# Side chains at the interface: a minibinder for a UBC core domain

The target is a UBC core domain-containing protein from Planctomycetota, possibly one domain of a longer chain.

Target sequence: MPDVILESFLRETFEQTIPLVEDSELVDLVPVGPPSRYMALFHCRGLVRDDGGEVREADEFAVHIWFTEDHLRFVDPVKLLCWGGPRNPWHPNISDRVPYVCIGHVGPAITLTSILYQLFEIITWQKYSPHDPLNAAAAQWARNQPRDRFPIDPRPLRWRA

Starting binder sequence: KKKRLKKLIKIAIKPADFTQDGVDEAYKNGFDDYDNFDYDEFWDKNGDYFDQLIKEYKLLKKE

Predicted structure:
């Protein structure tokens, strides 16, 4: 029997998120397995590192978001957020070994809206944490950059032209 | 944006299923500290799906 509390949470967090997504030209939220699975497409500036080691800007990113059936009992952060592309993101909080993005502490009450804001802030380098990085090389690289290099994209998530 | 969303759903399902399958496979193999994940193999496959998804999105945006 489906978990009625989980179903209610999933409906509510999606409904809460609709105004954000409708007001933004920087994100599309694609329901690939409603009500629990989404592909978030971010159309914003962020960093990648190519095979030659050059750090450069990219402007399209994808994150798979999955609220599993166990979400309200415990949150599995590796399943909740899976990096969908490009393969070579360059950020201390996006892993260079697995397709995982760390947005900080995640509990069962985290909303889809909060997930989108935190992902956007990470992708655009509006937010980064060198403490216990998932990509130590990117964290060390960031320490050597001028302060005004960041953010890569200063626009707010609710941006429209 | 609603019309574009319907088309995006159709083209995003396969990349999303592949991404989910990759994570599920890692968990079945005891993934908890990233040591057993084949990052290059995952992205050799998933990178094609991402490129296809973005290509189709850009075509939809031009319309």
């Amino acid at each position: 029997m489906p978990d009625v509390i989980l179903e209610s949470f999933l409906r509510e967090t999606f409904e809460q998120t609709i105004p954000l997504v409708e007001d933004s030209e920087l994100v599309d939220l694609v329901p690939v397995g409603p009500p629990s699975r989404y592909m978030a497409l971010f159309h914003c500036r962020g960093l990648v590192r190519d095979d030659g080691g050059e750090v450069r800007e990219a402007d399209e990113f994808a994150v798979h978001i999955w609220f599993t059936e166990d979400h309200l009992r415990f949150v599995d952060p590796v399943k909740l957020l899976c990096w969908g592309g490009p393969r070579n993101p360059w950020h201390p909080n996006i892993s260079d070994r697995v397709p995982y993005v760390c947005i900080g502490h995640v509990g069962p009450a985290i909303t889809l809206t909060s997930i989108l804001y935190q992902l956007f802030e990470i992708i655009t380098w509006q937010k980064y944490s060198p403490h216990d990085p998932l990509n130590a090389a990117a964290a060390q690289w960031a320490r050597n950059q001028p302060r005004d290099r960041f953010p890569i994209d200063p626009r707010p998530l609710r941006w429209r032209a | 944006k609603k019309k574009r969303l319907k088309k995006l759903i159709k083209i995003a399902i396969k990349p999303a299923d592949f991404t989910q399958d990759g994570v599920d496979e890692a968990y079945k193999n005891g993934f908890d500290d990233y040591d057993n994940f084949d990052y290059d193999e995952f992205w050799d496959k998933n990178g094609d799906y991402f490129d296809q998804l973005i290509k189709e999105y850009k075509l939809l945006k031009k319309e």

The 63-residue binder has two helices joined by a loop. Helix 1 crosses the target's strands near Val30, Arg37, His64 and Cys82. The loop lies by target Val78 and Val98, and helix 2 runs past target Arg87 and Gly85 toward His43.

All structures and binding outcomes here are computed, and none has been measured. Each trial alters the parent sequence, meaning the best design so far.

## 1. p.Leu8Gln/p.Thr19Leu/p.Phe37Leu

In helix 1, Leu8 rests on target Asp28 and Val30, and Thr19 on target His64 and Cys82. The binder loop's Phe37 covers target Val98 and Pro99. What these replacements produce is weaker predicted binding.

The binder shifts: Gln8 only grazes the target, Leu19 has no stable contact, and Leu37 keeps only target Val98. Poorer nonpolar packing is a plausible cause, though no single replacement can be blamed.

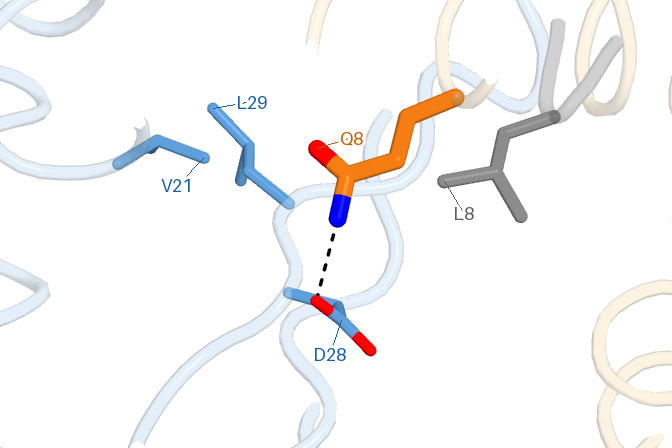
p.Leu8Gln near target Val21, Asp28 and Leu29 (blue), with the old side chain gray, the new one orange and the old binder overlaid on the new pose. In every panel, a dashed line is a polar contact in that particular model; some don't hold up in repeat predictions, and the text doesn't count them.

## 2. p.Phe37Tyr/p.Asp40Ala

Binder Phe37 touches target Val98 and Pro99, while Asp40 in helix 2 pairs with target Arg87. If the binder takes on both replacements, its engagement will likely be preserved.

Tyr37 keeps both ring contacts, and Ala40 gives up the salt bridge, which therefore seems dispensable. The parent sequence stays.

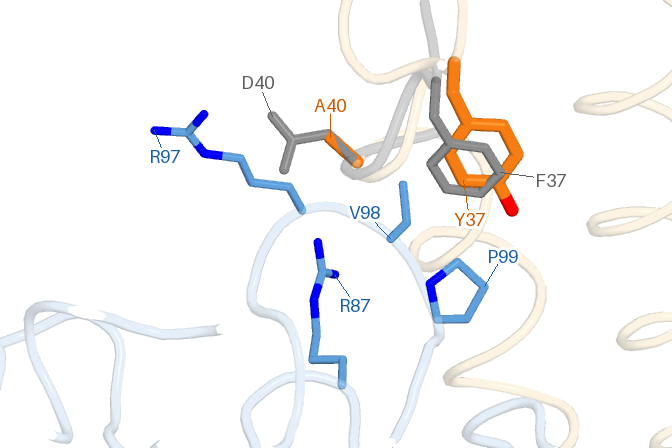
p.Phe37Tyr/p.Asp40Ala with target Arg87, Arg97, Val98 and Pro99.

## 3. p.Tyr39Phe

Tyr39 in helix 2 lies against target Asp96, Arg97 and Val98 and hydrogen-bonds to the backbone of target Arg87. Given this replacement, the variant is expected to roughly equal the parent sequence in binding.

Phe39 retains the packing, suggesting that the hydroxyl adds little. The replacement is not kept.

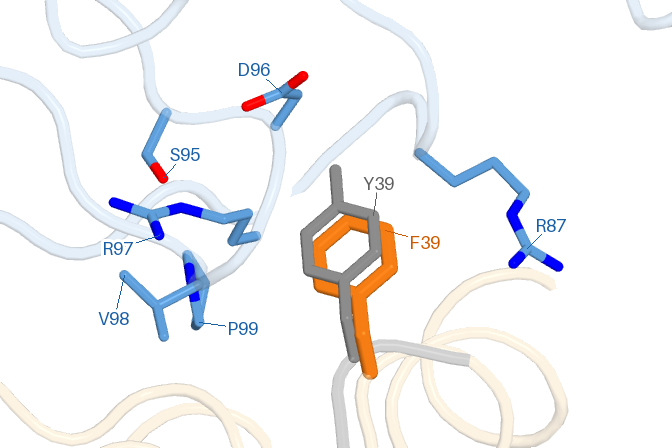
p.Tyr39Phe beside target Arg87 and the stretch from Ser95 to Pro99.

## 4. p.Ala16Val/p.Tyr57Glu

Ala16 in helix 1 touches target Val32, and its backbone hydrogen-bonds to target Arg37. Tyr57 in helix 2 meets target His43 and Glu60. The predicted result is much weaker binding.

The binder cannot be placed reliably, so contacts offer no explanation. Valine might crowd a tight spot, or glutamate might repel target Glu60.

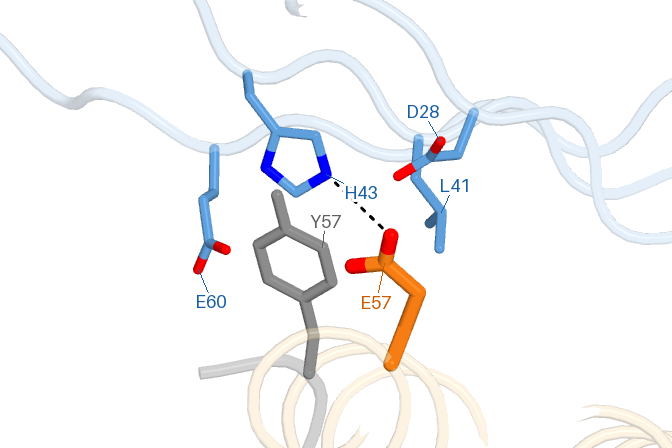
p.Tyr57Glu with target Asp28, Leu41, His43 and Glu60.

## 5. p.Gln20Glu/p.Asp33Lys/p.Tyr57Arg

Gln20 in helix 1 hydrogen-bonds to target Arg37 and touches His64 and Trp66. Binder Asp33 has no stable partner, and Tyr57 meets target His43 and Glu60. With these replacements, engagement will likely be impaired.

Salt bridges form from Glu20 to target Arg37 and from Arg57 to target Asp28 and Glu60. However, helix 1 loses contacts along target Val30 to Val32. Charge pairs must compete with water and may not repay that loss.

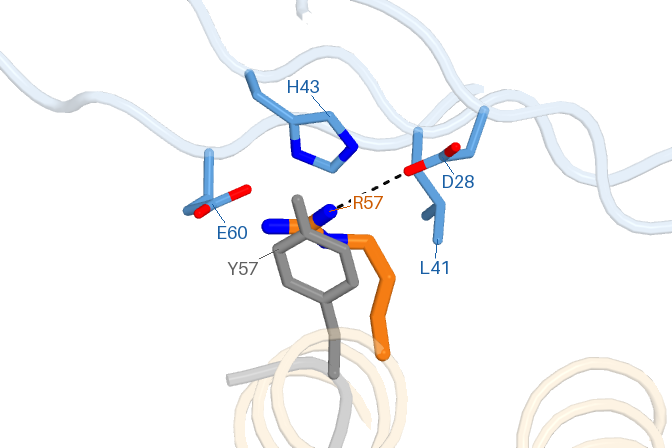
p.Tyr57Arg among target Asp28, Leu41, His43 and Glu60.

## 6. p.Leu8Ala/p.Phe42Leu

Binder Leu8 contacts target Asp28 and Val30, and Phe42 in helix 2 rests on target Pro99. The variant is expected to fall far short of the parent sequence in binding.

Leu42 still reaches the target, but Ala8 does not. The binder shifts, and its Asp17 loses a salt bridge to target Arg37. Together with trial 1, this hints that Leu8 helps seat helix 1.

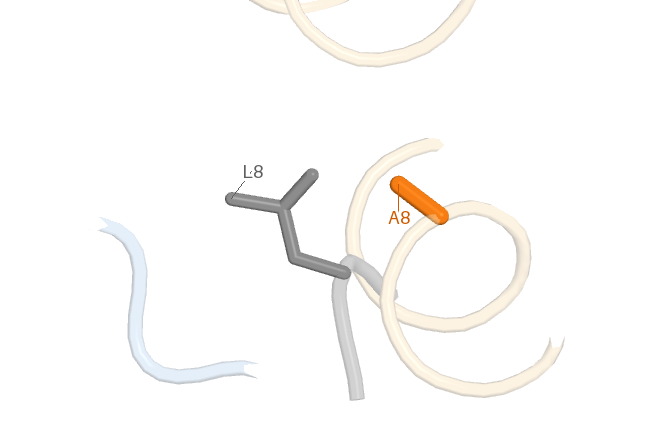
p.Leu8Ala, with the old binder overlaid on the new pose and no target residue near enough to draw.

## 7. p.Asp44Lys

Asp44 in helix 2 forms a salt bridge with target Arg87. What this charge reversal produces is weaker predicted binding.

Lys44 finds no lasting partner. Its positive charge is probably unfavorable so near the arginine.

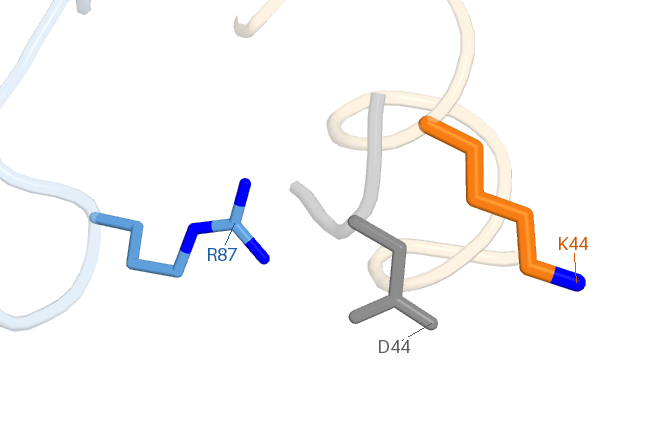
p.Asp44Lys and target Arg87.

## 8. p.Ala16Ser/p.Val23Tyr/p.Asp40Ser

Binder Ala16 contacts target Val32 and Arg37, Val23 in helix 1 sits on target Lys79 and Cys82, and binder Asp40 pairs with target Arg87. If the binder takes on all three replacements, engagement is predicted to be severely impaired.

No trustworthy arrangement emerges. Because position 40 tolerates alanine in trial 2, suspicion falls on the bulky Tyr23 or the polar Ser16.

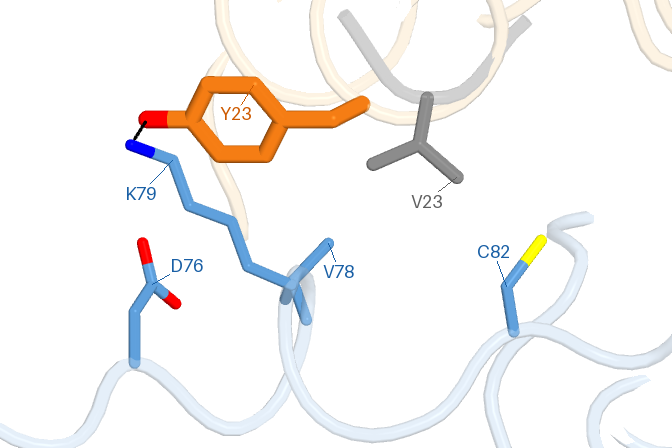
p.Val23Tyr with target Asp76, Val78, Lys79 and Cys82.

## 9. p.Asp44Glu

Binder Asp44, a partner of target Arg87, grows by one methylene group. Given this replacement, the variant is expected to bind about as well as the parent sequence.

Glu44 makes no steady contact here. The penalty for lysine in trial 7 thus seems to reflect its positive charge more than the missing bridge. The parent sequence stays.

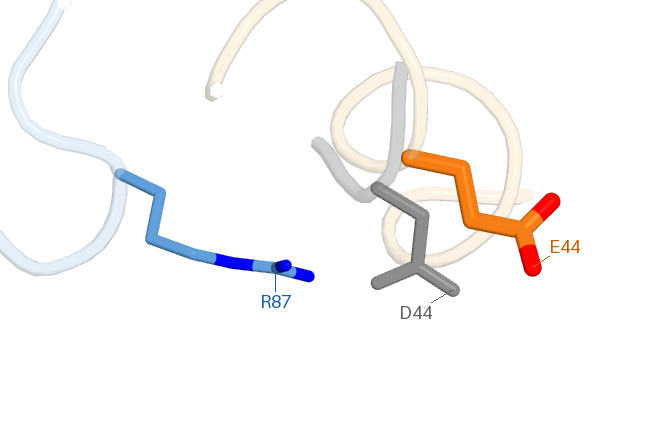
p.Asp44Glu and target Arg87.

## 10. p.Gln20Tyr/p.Tyr57His

Binder Gln20 and Tyr57 hydrogen-bond to target Arg37 and His43, respectively. What this pair produces is far weaker modelled binding.

Tyr20 bonds instead to target His64, and His57 to target Asp28. The binder moves, separating its Asp17 from target Arg37. A ring at position 20 may be too large, but its effect is not isolated.

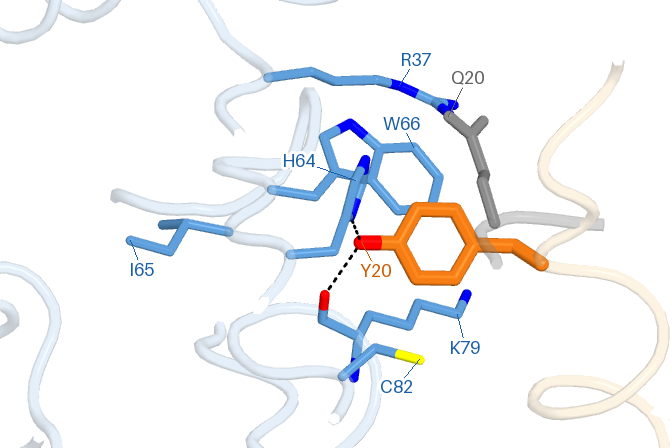
p.Gln20Tyr near target Arg37, His64, Trp66 and Cys82.

## 11. p.Asp24Trp/p.Tyr27Lys/p.Trp43Asn

In helix 1, Asp24 skims target Trp66 and Lys79, and Tyr27 lies on target Val78 and Lys79. Trp43 in helix 2 spans target Trp83 to Gly85 and Arg87. With these replacements, engagement will likely be impaired.

The binder repositions. Trp24 lacks a stable partner, Lys27 pairs with target Asp76, and Asn43 touches only target Arg87. Losing the broad indole surface at position 43 plausibly contributes.

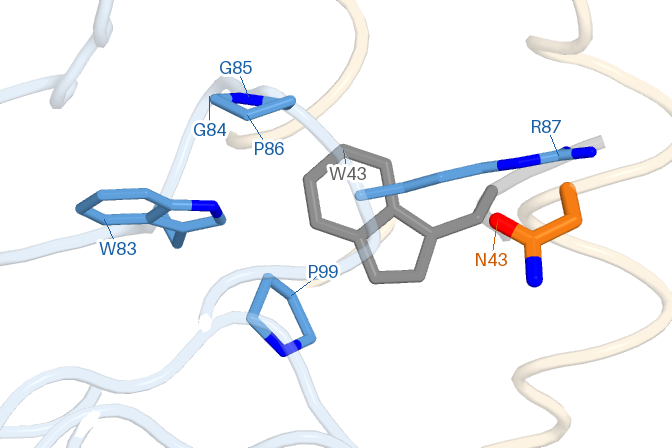
p.Trp43Asn beside target Trp83 through Arg87 and Pro99.

## 12. p.Thr19Ile/p.Tyr27Arg

Binder Thr19 touches target His64 and Cys82, and binder Tyr27 touches target Val78 and Lys79. Given both replacements, the variant is expected to surpass the parent sequence in binding.

The old contacts survive, while Ile19 adds target Met39 and Arg27 forms a salt bridge with target Asp76. Isoleucine suits nonpolar neighbors, and arginine can pack with its stem while pairing at its tip. Either may explain the gain, and both are carried forward.

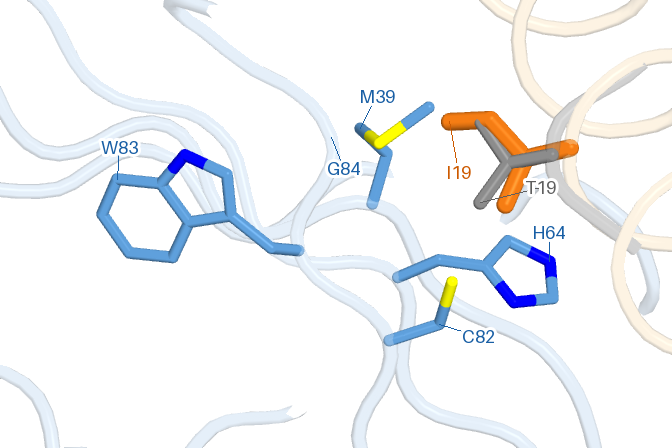
p.Thr19Ile with target Met39, His64 and Cys82.

## 13. p.Asn46Leu

Asn46 in helix 2 has no consistent contact with the target. What this replacement produces is tighter predicted binding.

Leu46 settles on target Gly84. Glycine leaves its backbone accessible, and leucine probably helps by covering it. The replacement joins the parent sequence.

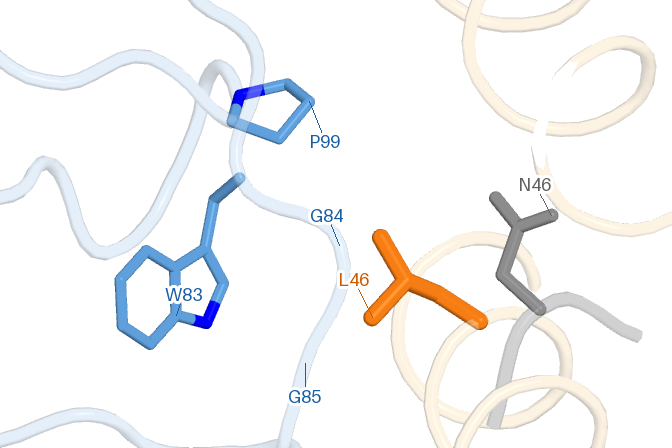
p.Asn46Leu near target Trp83, Gly84, Gly85 and Pro99.

## 14. p.Ala12Asn/p.Phe42His/p.Leu53Thr

Ala12 in helix 1 brushes target Val30, Val32 and Met39. In helix 2, Phe42 rests on target Pro99 and Leu53 grazes target Leu41. If the binder takes on these replacements, engagement is predicted to suffer greatly.

In the shifted complex, Asn12 has no firm contact, His42 only skims the proline, and Thr53 meets target Met39. Helix 1 loses packing on target Val30 and Val32. These nonpolar surfaces appear ill suited to the three polar side chains taken together.

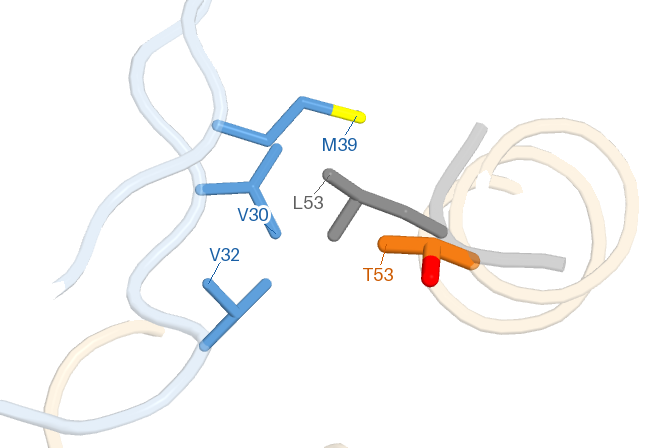
p.Leu53Thr with target Val30, Val32 and Met39, the old binder overlaid on the new pose.

## 15. p.Asp32Trp/p.Asp33Asn/p.Asp44Glu

Asp32 and Asp33 in the binder's loop lack stable target contacts, while binder Asp44 pairs with target Arg87. The variant is expected to bind better than the parent sequence.

Trp32 lies against target Val78, Val98 and Tyr100. Binder Asn33 remains free, and Glu44 holds the salt bridge this time. The new aromatic packing is a plausible explanation, although it is not tested alone. All three replacements are kept.

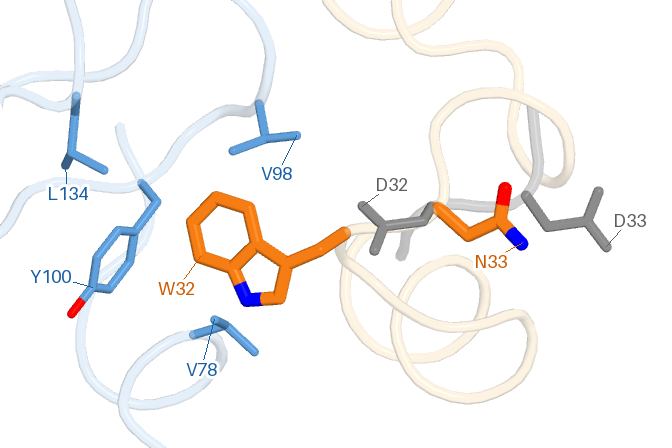
p.Asp32Trp/p.Asp33Asn with target Val78, Val98, Tyr100 and Leu134, the old binder overlaid on the new pose.

## 16. p.Ile19Val

Binder Ile19 contacts target Met39, His64 and Cys82. What shortening it produces is weaker predicted binding.

Val19 keeps the latter two contacts but misses the methionine. This single replacement suggests that isoleucine's extra carbon supplies useful reach.

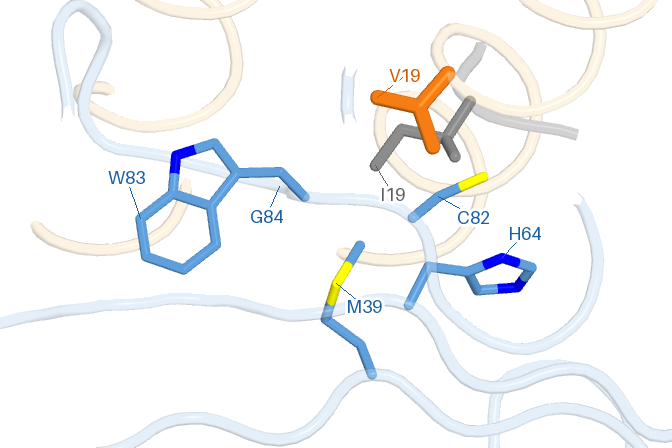
p.Ile19Val with target Met39, His64 and Cys82.

## 17. p.Ile9Lys/p.Phe50Ile

Ile9 in helix 1 touches target Val30 and Pro31. Phe50 in helix 2 spans target Glu60 to Ala62, Gly85 and Pro86. With both replacements, engagement will likely be impaired.

Lys9 keeps the same partners, but Ile50 reaches only target Gly84 and Gly85. The ring may be needed to bridge strand and loop, though placing a charge on a nonpolar patch could also cost.

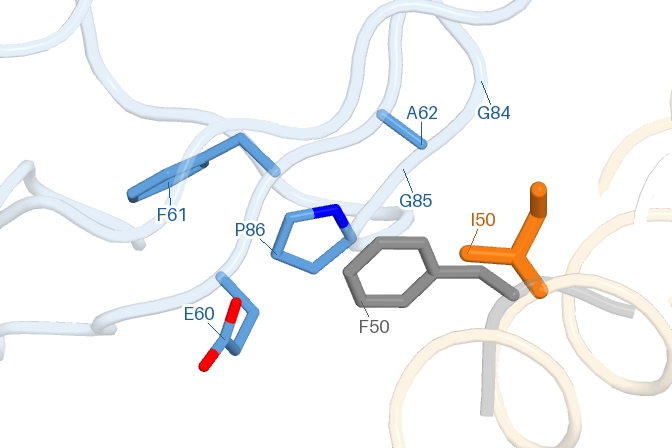
p.Phe50Ile with target Glu60 to Ala62 and Gly84 to Pro86.

## 18. p.Phe31Ile/p.Leu46Glu/p.Lys58Met

The binder loop's Phe31 covers target Val78, Val98 and Tyr100. In helix 2, Leu46 rests on target Gly84 and Lys58 brushes target Glu60. Given these replacements, the variant is expected to fall short of the parent sequence in binding.

Ile31 loses steady contact, whereas Glu46 and Met58 lie against their predecessors' partners. The lost aromatic contact and the cost of partly burying a carboxylate are both possible causes.

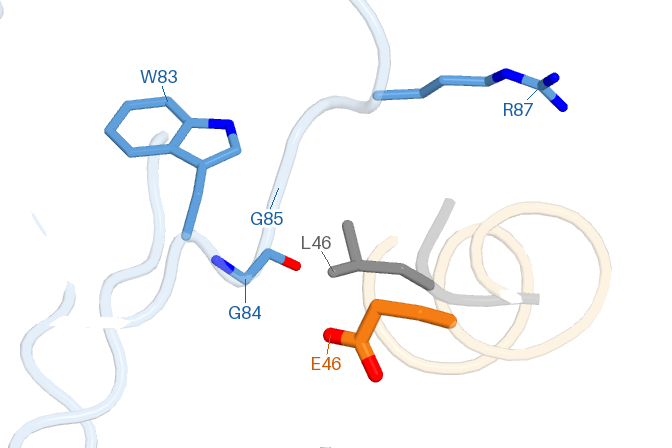
p.Leu46Glu near target Trp83, Gly84, Gly85 and Arg87.

## What this target wants from a binder

The best design comes from trial 15 and is predicted to bind far better than the start. It carries p.Thr19Ile/p.Tyr27Arg/p.Asp32Trp/p.Asp33Asn/p.Asp44Glu/p.Asn46Leu.

Final binder sequence: KKKRLKKLIKIAIKPADFIQDGVDEARKNGFWNYDNFDYDEFWEKLGDYFDQLIKEYKLLKKE

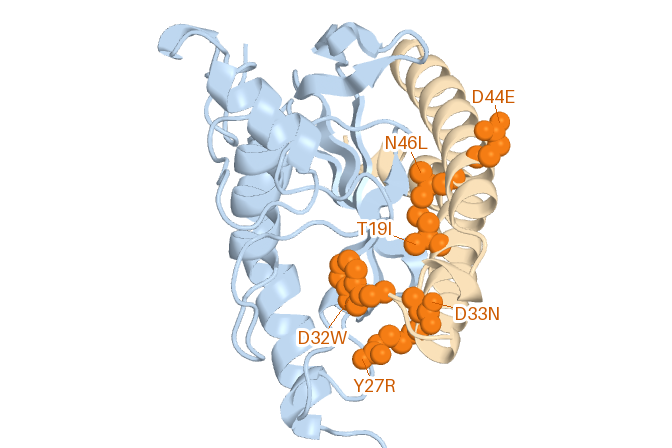
The final complex, with the target pale blue, the binder pale orange and side chains that differ from the start as orange spheres.

The predictions favor nonpolar side chains sized to their patches. The clearest evidence is for binder Ile19, reaching target Met39, and binder Leu46, covering target Gly84. Combined replacements suggest, less directly, keeping binder Leu8 and Ile9 on target Val30, and aromatic rings at binder positions 31 and 32 against target Val78, Val98 and Tyr100. They also support binder Trp43 and Phe50 along target Trp83 to Arg87, and binder Phe42 on target Pro99.

Around this packing, the favored design pairs binder Asp17 with target Arg37, binder Arg27 with target Asp76, and an acid at binder position 44 with target Arg87. The binder's Asp40 salt bridge and Tyr39 hydroxyl appear optional.

The predictions disfavor lysine at binder position 44 and valine in place of Ile19. They also caution against enlarging binder Ala16, Gln20 or Val23, replacing Tyr57, or making nonpolar contacts polar, although these changes are seen only in combination. New salt bridges and hydrogen bonds seem a poor exchange for the packing that seats helix 1.